Design review of an antibody Fv against a bacterial thioredoxin-like protein

The target is a bacterial protein containing a thioredoxin-like fold.

Target sequence: MHITFVKKILANGEPCQKCADVEKQLVKSGNMGRISETLIADERDPDSAGMVLAKELEVQRAPFFVVDHENGEEKVYTVYFKFAKEVLGKESSSVDKGKETLNDNPDLDFI

Starting Fv: VH: EVQLQQSGPVLVKPGASVKISCKASGYNFLDSAMHWVRQSNGKSLEWIGRIDPNLGITSYKHNFKDKASLTVDKSSSTAYMELHSLTSEDSAVYYCARGSFGYWGQGTTLTVSS VL: QAVVTQESALTTSPGETVTLTCRSSTGAVTTSDFPNWVQEKPDHLFTGLIAGTSYRVPGVPARFSGSLIGDKAALTITGAQTEDEAIYFCALYYNFLWVFGGGTKLTVL

Backbone model:
């Protein structure tokens, strides 16, 4: 499984806030190491790797994730919560304090 | 800190092919397209094409579509331009440039002489 | 085929402000044309100055600025210096293709 994380740099050279918030969540949850590759969609450069990939996949929002499965399936996630539940949650939950929760499908929109 | 190191000058006869290299360092090679540009007679710049090193997607100016072939080697962070069916009109200095044209190679002089 | 037009030559003096322009044959230049500015100094030394209209490439002196003025992209040198004597190219983006202007030779006397 190959995971590409695409984040945006604005025309003024600053990171997009939503991308920074998602990256912080990846670091805090210990999942940044699960990212195979990070690409930059740079608004100053139409040929930046993230801009090229977004155009190819017809993605209009950042950040987004591209998950390439070994069977050749490719899935694009533009909602971090959905990516975290479907991709990150399958691999490990090593810091679960044994709580049973009703948050199997929480609506988290903090980005 | 960003460096683009090109291969040395080339002298060839008409009809030959040549491959020019551009080794990148000081940035993540996959983040940005590599452009190729030529300067004839020390004056105007002609954009030849670009390659996205992550996907291998290429775009060429129409008049170079059959003249140039762009490739990359991700493992060595090196971009290549092969020029085909050379004529004396192809004599120029050829440059690689990183996306947004912020950083340029030193140039490769190509001389096509009968 | 789009044509990008620049002044062929401009002369300025040390300490003066000079503005170079970049015109598109297809219409007004906008931020969607990604105007980039590049400097050529003697012995084929190329350096990027401005990316995406107004973003100064890291390490470029603050006297260089990029903008849109009227229907054109502009490179302004505020307080020109003798080492700014060079050829300046703009490049515009047209639907996955790039076109360079003919370059402006700036003389600083």
């Amino acid at each position: 499984m190959h995971i590409t994380f695409v984040k945006k740099i604005l025309a003024n050279g600053e990171p997009c806030q939503k991308c920074a918030d998602v990256e912080k969540q990846l670091v805090k949850s210990g999942n940044m190491g699960r990212i195979s590759e990070t690409l930059i969609a740079d608004e100053r450069d139409p040929d930046s790797a993230g801009m090229v990939l977004a155009k190819e996949l017809e993605v209009q929002r950042a950040p987004f994730f591209v998950v390439d499965h070994e069977n050749g399936e490719e899935k694009v996630y533009t909602v971090y919560f959905k990516f975290a539940k479907e991709v990150l949650g399958k691999e490990s939950s090593s810091v679960d304090k044994g709580k049973e929760t009703l948050n199997d499908n929480p609506d988290l929109d903090f980005i | 800190e960003v460096q683009l190191q090109q291969s040395g000058p080339v002298l060839v006869k008409p009809g030959a092919s040549v491959k020019i290299s551009c080794k990148a360092s000081g940035y993540n090679f996959l983040d940005s397209a590599m452009h190729w540009v030529r300067q004839s007679n020390g004056k105007s710049l002609e954009w030849i094409g670009r390659i996205d090193p992550n996907l291998g997607i290429t775009s060429y100016k129409h008049n170079f579509k059959d003249k140039a072939s762009l490739t990359v080697d991700k493992s060595s962070s090196t971009a290549y331009m092969e020029l085909h069916s050379l004529t004396s009109e192809d004599s120029a200095v050829y440059y690689c440039a990183r996306g947004s044209f912020g950083y340029w190679g030193q140039g490769t002089t190509l001389t096509v002489s009968s | 085929q789009a044509v990008v037009t620049q002044e062929s030559a401009l002369t300025t003096s040390p300490g003066e402000t000079v503005t170079l322009t970049c015109r598109s044959s297809t219409g007004a230049v906008t931020t969607s044309d990604f105007p980039n500015w590049v400097q050529e100094k003697p012995d084929h030394l190329f350096t990027g100055l401005i990316a995406g209209t107004s973003y100064r490439v890291p390490g470029v002196p603050a006297r260089f600025s990029g903008s849109l003025i009227g229907d054109k992209a502009a490179l302004t040198i505020t307080g020109a210096q003798t080492e700014d004597e060079a050829i300046y190219f703009c490049a515009l983006y047209y639907n996955f293709l790039w076109v360079f202007g003919g370059g402006t030779k700036l003389t600083v006397l």

The site centred on the target's acidic loop from Glu43 to Asp47, flanked by a strand carrying Leu39 and a helix carrying Ala49, Val52, Leu53, Lys55 and Glu56. Numbering is sequential along each chain and follows no antibody scheme. Every structure and binding outcome here was computed, and none was measured.

In the starting model, heavy-chain His35 and Arg50 and light-chain Trp98 converged on the target's Asp47. The heavy-chain CDR-H2 loop lay across the strand and helix, while light-chain aromatics covered the target's Arg44 and Pro46. Each step was compared with the parent sequence, meaning the best design up to that point.

The first step combined heavy-chain N54F with light-chain F34L, and the complex was predicted to form far less readily. Asn54 had rested against the target's Leu39, and Phe34 against its Arg44 and Pro46. The variant could not be placed reliably on the target, so neither the added ring nor the lost one could be singled out.

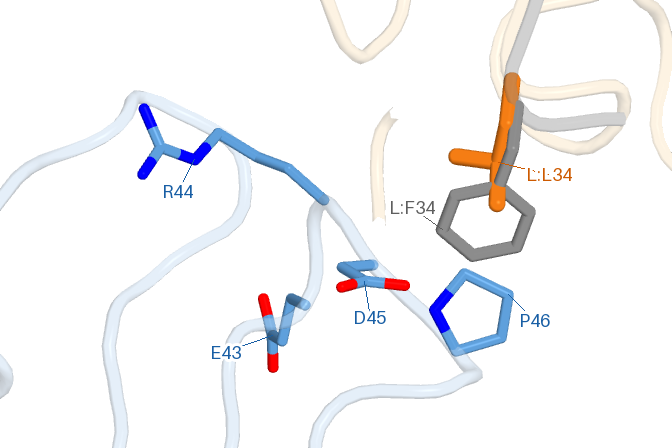
Light-chain F34L is shown by the target's Glu43 to Pro46, with the old side chain gray, the new one orange and target residues blue. Here and below, any dashes link polar atoms that lie close in one sampled model; the description keeps to bonds found in a majority of the models.

With heavy-chain A33N and D52K, there was reason to expect much weaker binding. Ala33 had sat against the target's Asp47, sharing a backbone hydrogen bond with it, and Asp52 had touched the target's Val52. No dependable pose emerged. Both replacements were larger and may have crowded the site.

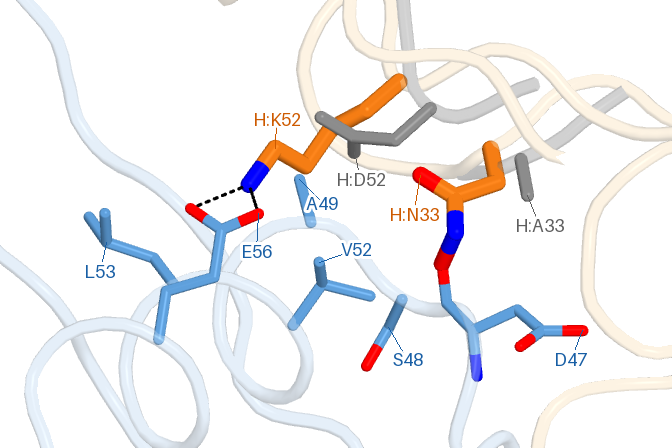
Heavy-chain A33N and D52K are shown near the target's Asp47, Ala49 and Val52.

The heavy-chain I57L variant was predicted to bind more strongly than the parent sequence. Both isomers leaned on the target's Glu56 from CDR-H2. Elsewhere, heavy-chain Arg50 stopped packing against the target's Asp47, and light-chain Phe34 against its Arg44, so the contacts did not explain the gain. I57L was carried forward.

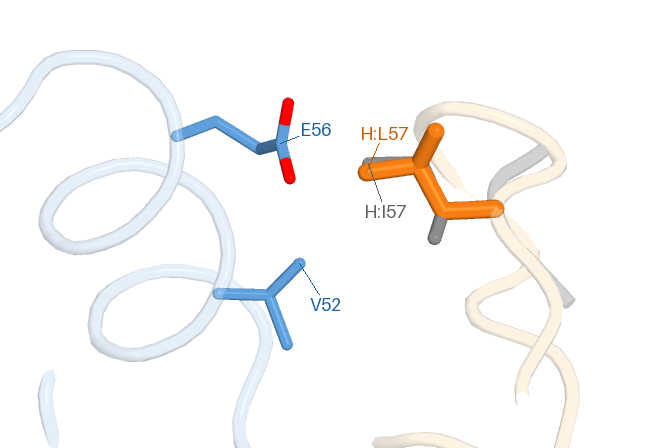
Heavy-chain I57L is shown beside the target's Val52 and Glu56.

When heavy-chain S32A was paired with light-chain Y93D, the modelled complex formed much less readily. Ser32 had hydrogen-bonded to the target's Asp45 and the backbone of its Asp47, while Tyr93 had covered its Pro46. The variant had no trustworthy pose. Losing the serine hydroxyl could have contributed, as could bringing a carboxylate up to an acidic loop.

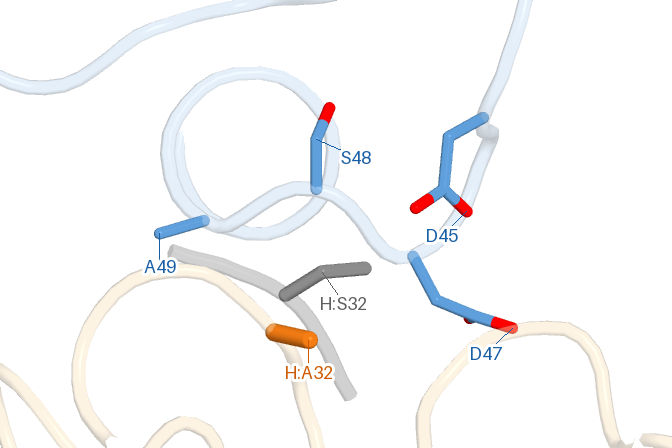
Heavy-chain S32A is shown near the target's Asp45 and Asp47.

Heavy-chain L55V with S100N was expected to weaken binding. Leu55 had grazed the target's Val52, Leu53 and Glu56, whereas the shorter valine brushed only Glu56. In CDR-H3, Asn100 lay against the target's Asp45 as serine had. Heavy-chain Asn54 gained contact with the target's Leu39, and light-chain Phe96 with its Val52, but the shorter reach at position 55 may have outweighed these. The parent sequence stood.

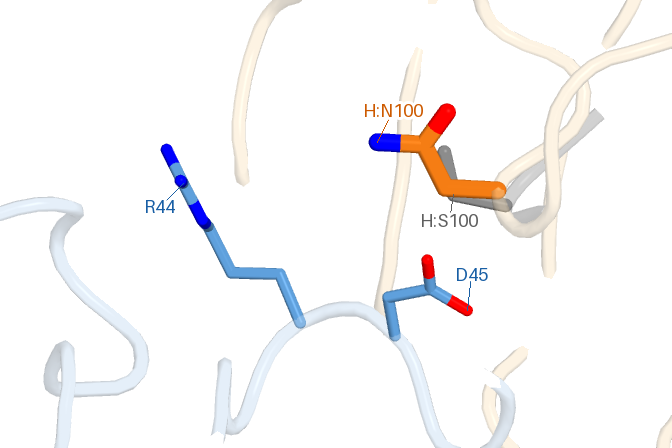
Heavy-chain S100N is shown by the target's Arg44 and Asp45.

The variant with light-chain F34L and G52R had far weaker predicted binding than the parent sequence. Phe34 had lain against the target's Glu43 and Pro46, and Gly52 had just reached its Arg44. The model found no convincing placement. F34L had now appeared in two such variants, which cast suspicion on it, though a bulky cation beside the target's Arg44 was also a plausible cause.

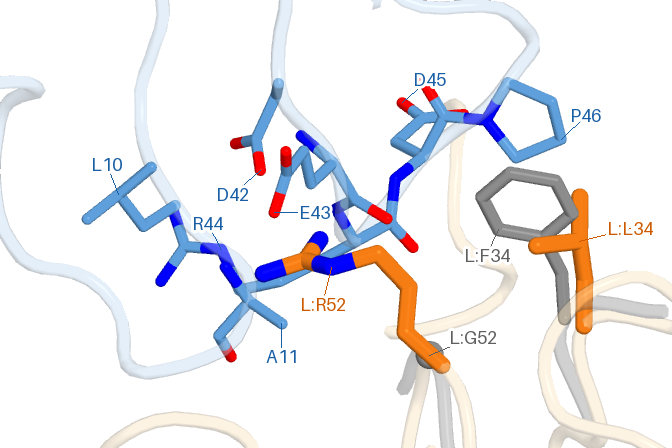
Light-chain F34L and G52R are shown near the target's Glu43, Arg44 and Pro46, with the variant laid onto the earlier design's pose.

Given heavy-chain S32L and light-chain F34N, the Fv was predicted to form its complex far less readily, and its position was uncertain. Leucine could not supply Ser32's hydrogen bonds to the target's Asp45 and Asp47, and asparagine lacked the broad face that Phe34 had offered its Pro46. Either loss could have been responsible.

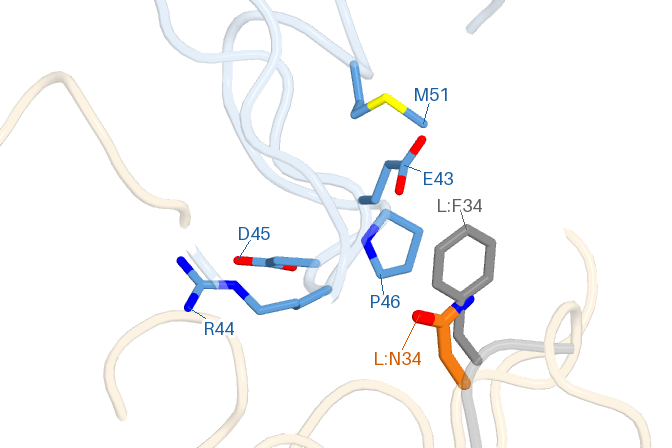
Light-chain F34N is shown near the target's Glu43, Pro46 and Met51.

There was reason to expect that light-chain A51D and Y55I would make binding much weaker. Framework residue Ala51 had only skimmed the target's Arg44. Tyr55, in CDR-L2, had hydrogen-bonded to that arginine and packed against it and the target's Asn12 and Gly13. With no reliable pose, it remained open whether the lost tyrosine or the new framework charge mattered more.

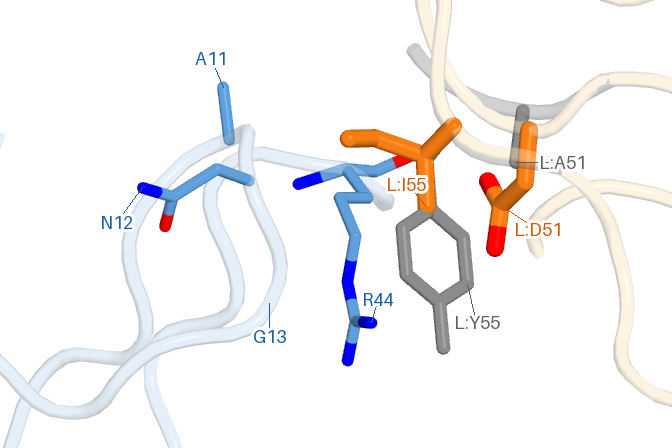
Light-chain Y55I and A51D are shown near the target's Asn12, Gly13 and Arg44, with the variant laid onto the earlier design's pose.

The variant with heavy-chain D52V and N54Q was computed to bind more strongly than the parent sequence. At position 52, aspartate had touched the target's Val52, and valine now met its Ala49. Asn54 had hardly reached the target, but the longer glutamine hydrogen-bonded to the backbone of the target's Thr38 and packed against its Leu39 and Ala49.

Heavy-chain Leu55 also settled onto the target's Ala49 and Val52, and heavy-chain Arg50 packed against its Asp47 again, while heavy-chain Asp31 and Ser32 lost their hydrogen bonds to the target. Trading a charge for a nonpolar group and extending the amide probably seated CDR-H2 better on this hydrophobic patch. Both mutations were kept, with the credit shared.

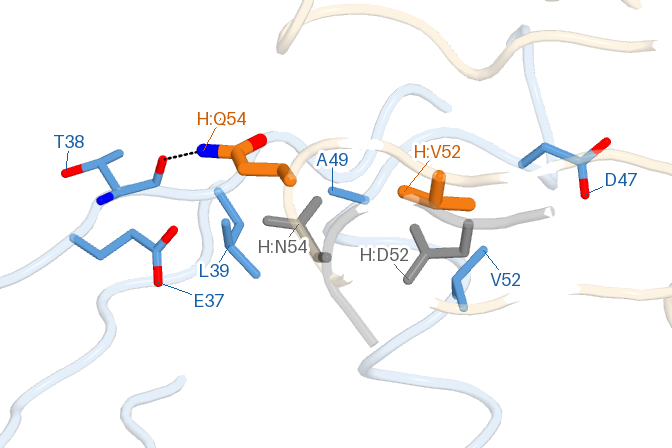
Heavy-chain N54Q and D52V are shown by the target's Thr38, Leu39, Ala49 and Val52.

Once heavy-chain V52A and L55F were introduced, the complex was predicted to form much less readily. Alanine made no steady contact where valine had met the target's Ala49. Phenylalanine left the target's Ala49 and Val52 for its Leu39, and heavy-chain Gln54 exchanged its hydrogen bond to the target's Thr38 backbone for one to Glu37. Despite new contacts at the target's Asp45 and Gly13, a gap beside a bulky ring seemed to have unseated the loop.

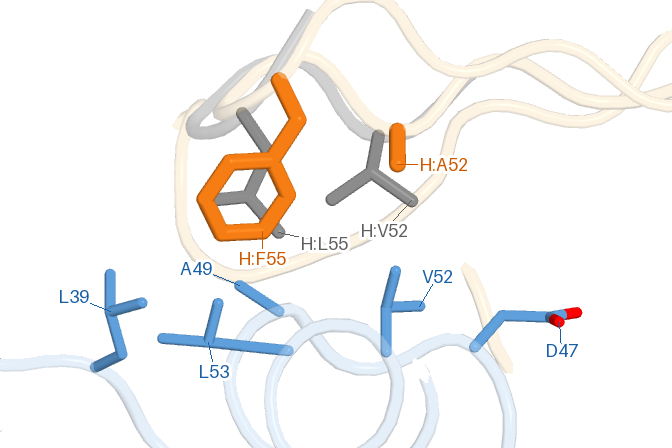
Heavy-chain L55F and V52A are shown near the target's Leu39, Ala49 and Val52.

Heavy-chain L55I together with light-chain Y55R was expected to strengthen binding. Isoleucine bridged the target's Leu39 and Ala49, where leucine had covered Ala49 and Val52. Heavy-chain Val52 and Leu57 took up the target's Val52, and Leu57 also reached its Leu53. Light-chain Tyr55 had packed against and hydrogen-bonded to the target's Arg44, and arginine bonded to that residue's backbone.

Heavy-chain Ala33 lost its packing against the target's Asp47, and light-chain Phe34 its contact with the target's Met51. Fuller coverage of the hydrophobic patch was a plausible source of the gain, though neither mutation was isolated. Both entered the parent sequence.

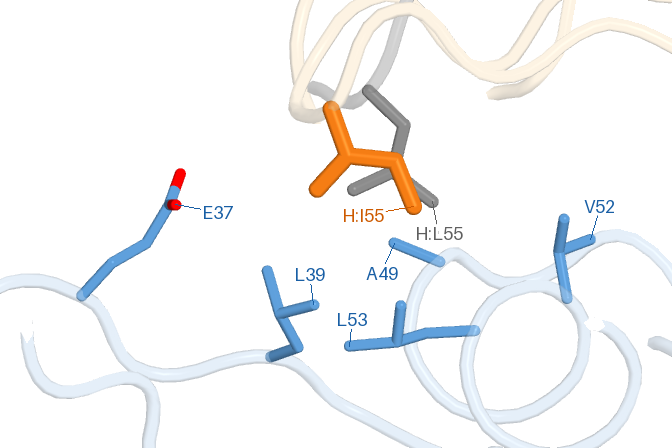
Heavy-chain L55I is shown among the target's Leu39, Ala49, Val52 and Leu53.

The heavy-chain I55W variant showed far weaker modelled binding than the parent sequence. Tryptophan touched the target's Thr4, Leu39 and Leu53 but gave up isoleucine's contact with Ala49. Heavy-chain Gln54 engaged the target's Glu37, as it had alongside phenylalanine, and heavy-chain Ala33 returned to its Asp47. This lone mutation suggested that a large ring fitted poorly here, however much surface it reached.

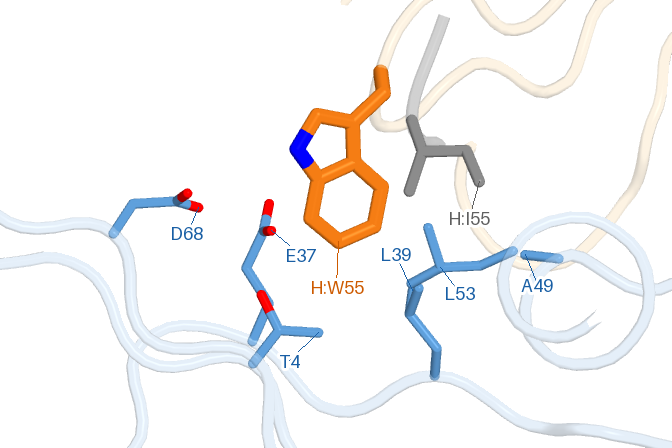
Heavy-chain I55W is shown near the target's Thr4, Leu39, Ala49 and Leu53.

With heavy-chain S100T and light-chain F96D, the complex was predicted to form more readily. Threonine packed against the target's Asp45, which serine by then scarcely touched. In CDR-L3, aspartate lay against the target's Lys55 as phenylalanine had, and the opposite charge may have helped, although no salt bridge was seen. Heavy-chain Ile55 gained the target's Val52, while heavy-chain Leu57 lost its Leu53. The two mutations were carried forward together.

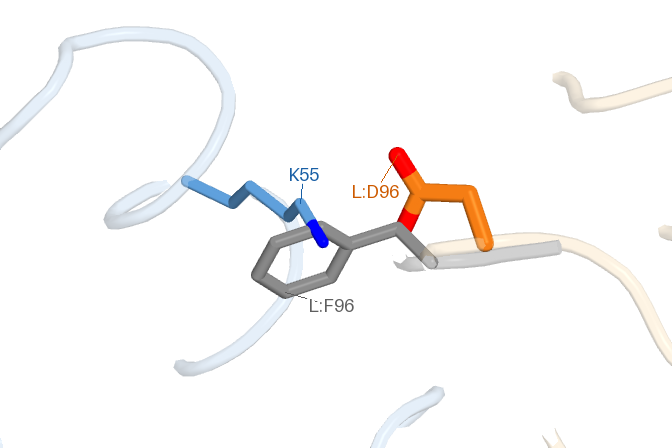
Light-chain F96D is shown beside the target's Lys55.

There was reason to expect weaker binding from light-chain R55Y and Y93R. Arg55 had packed against the target's Arg44 despite their like charges, whereas the restored tyrosine only grazed it. Arg93 kept tyrosine's contact with the target's Pro46 and added a salt bridge to its Asp47. However, heavy-chain His35 lost its hydrogen bond to that aspartate, and light-chain Phe34 and Trp98 lost their packing on the target's Arg44 and Pro46, respectively. The salt bridge may have disrupted a better arrangement.

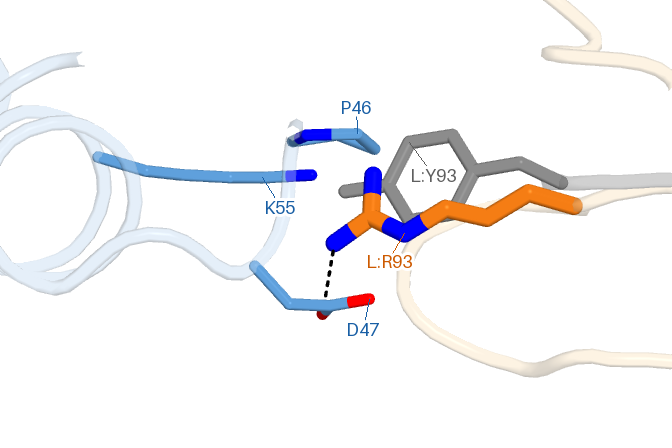
Light-chain Y93R is shown near the target's Pro46, Asp47 and Lys55.

The variant with heavy-chain L57I and light-chain Y93H was predicted to bind on par with the parent sequence, which was retained. Isoleucine matched leucine's contacts with the target's Val52 and Glu56, and histidine covered its Pro46 as tyrosine had. Leucine's earlier advantage may have depended on its neighbours, or been offset here by the histidine.

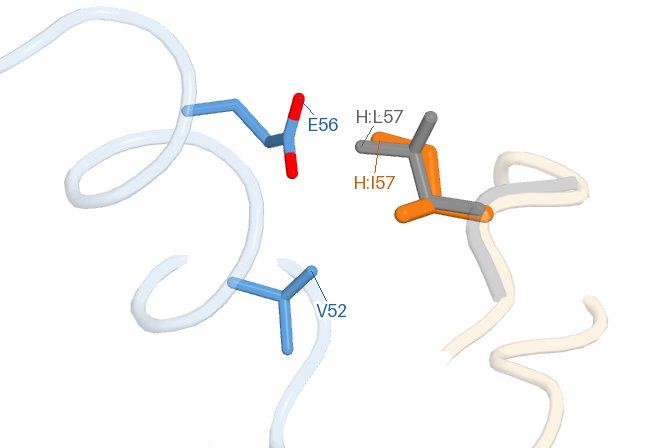
Heavy-chain L57I is shown beside the target's Val52 and Glu56.

After heavy-chain L57F and light-chain Y93F, the complex was expected to form about as readily as before. Phe57 added the target's Leu53 to leucine's contacts, and Phe93 stayed on its Pro46, suggesting that the tyrosine hydroxyl was dispensable. Heavy-chain Gln54 lost contact with the target's Ala49, and light-chain Asn95 lost a hydrogen bond to its Lys55. Neither mutation was adopted.

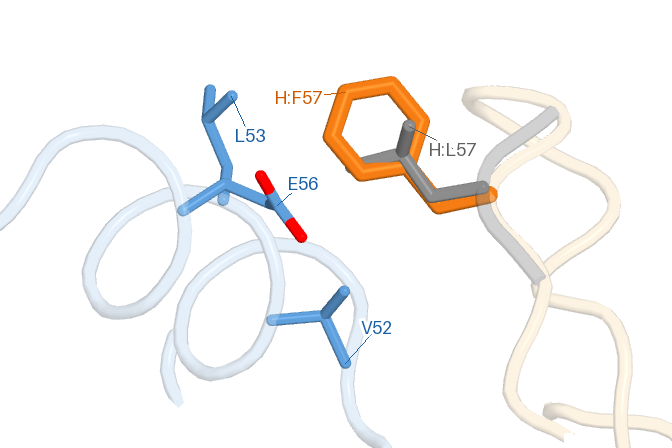
Heavy-chain L57F is shown by the target's Val52, Leu53 and Glu56.

The best design overall carried heavy-chain D52V, N54Q, L55I, I57L and S100T with light-chain Y55R and F96D. Its predicted binding was far stronger than that of the starting Fv, and its interface was modelled with confidence.

Final Fv: VH: EVQLQQSGPVLVKPGASVKISCKASGYNFLDSAMHWVRQSNGKSLEWIGRIVPQIGLTSYKHNFKDKASLTVDKSSSTAYMELHSLTSEDSAVYYCARGTFGYWGQGTTLTVSS VL: QAVVTQESALTTSPGETVTLTCRSSTGAVTTSDFPNWVQEKPDHLFTGLIAGTSRRVPGVPARFSGSLIGDKAALTITGAQTEDEAIYFCALYYNDLWVFGGGTKLTVL

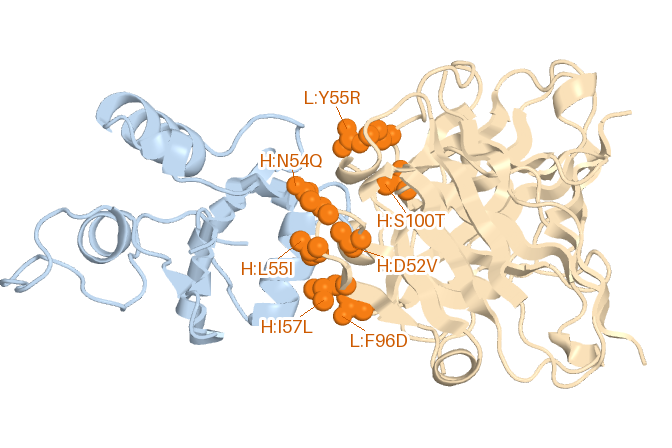
The whole final complex is shown with the target pale blue, the binder pale orange and the side chains that differ from the start as orange spheres.

On the target's loop, the predictions favored keeping heavy-chain His35 and Arg50 and light-chain Trp98 as polar partners for Asp47, although these were never mutated. They also favored rings over the target's Pro46: phenylalanine at light-chain 34, and tyrosine, histidine or phenylalanine at light-chain 93. The best design placed heavy-chain Thr100 against the target's Asp45, light-chain Arg55 along its Arg44, and light-chain Asn95 and Asp96 at its Lys55.

On the hydrophobic patch formed by the target's Leu39, Ala49, Val52 and Leu53, the predictions favored branched aliphatic residues, with valine at heavy-chain 52 and isoleucine at 55, and glutamine at 54 to reach the target's Thr38 backbone. Heavy-chain 57 appeared more tolerant, accepting leucine, isoleucine or phenylalanine in the later designs.

The clearest thing to avoid was a bulky aromatic at heavy-chain 55. Because the other evidence came from paired mutations, the predictions argued more tentatively against shrinking heavy-chain 52 or 55, replacing heavy-chain Ser32 or light-chain Phe34, or putting a charge at light-chain 93.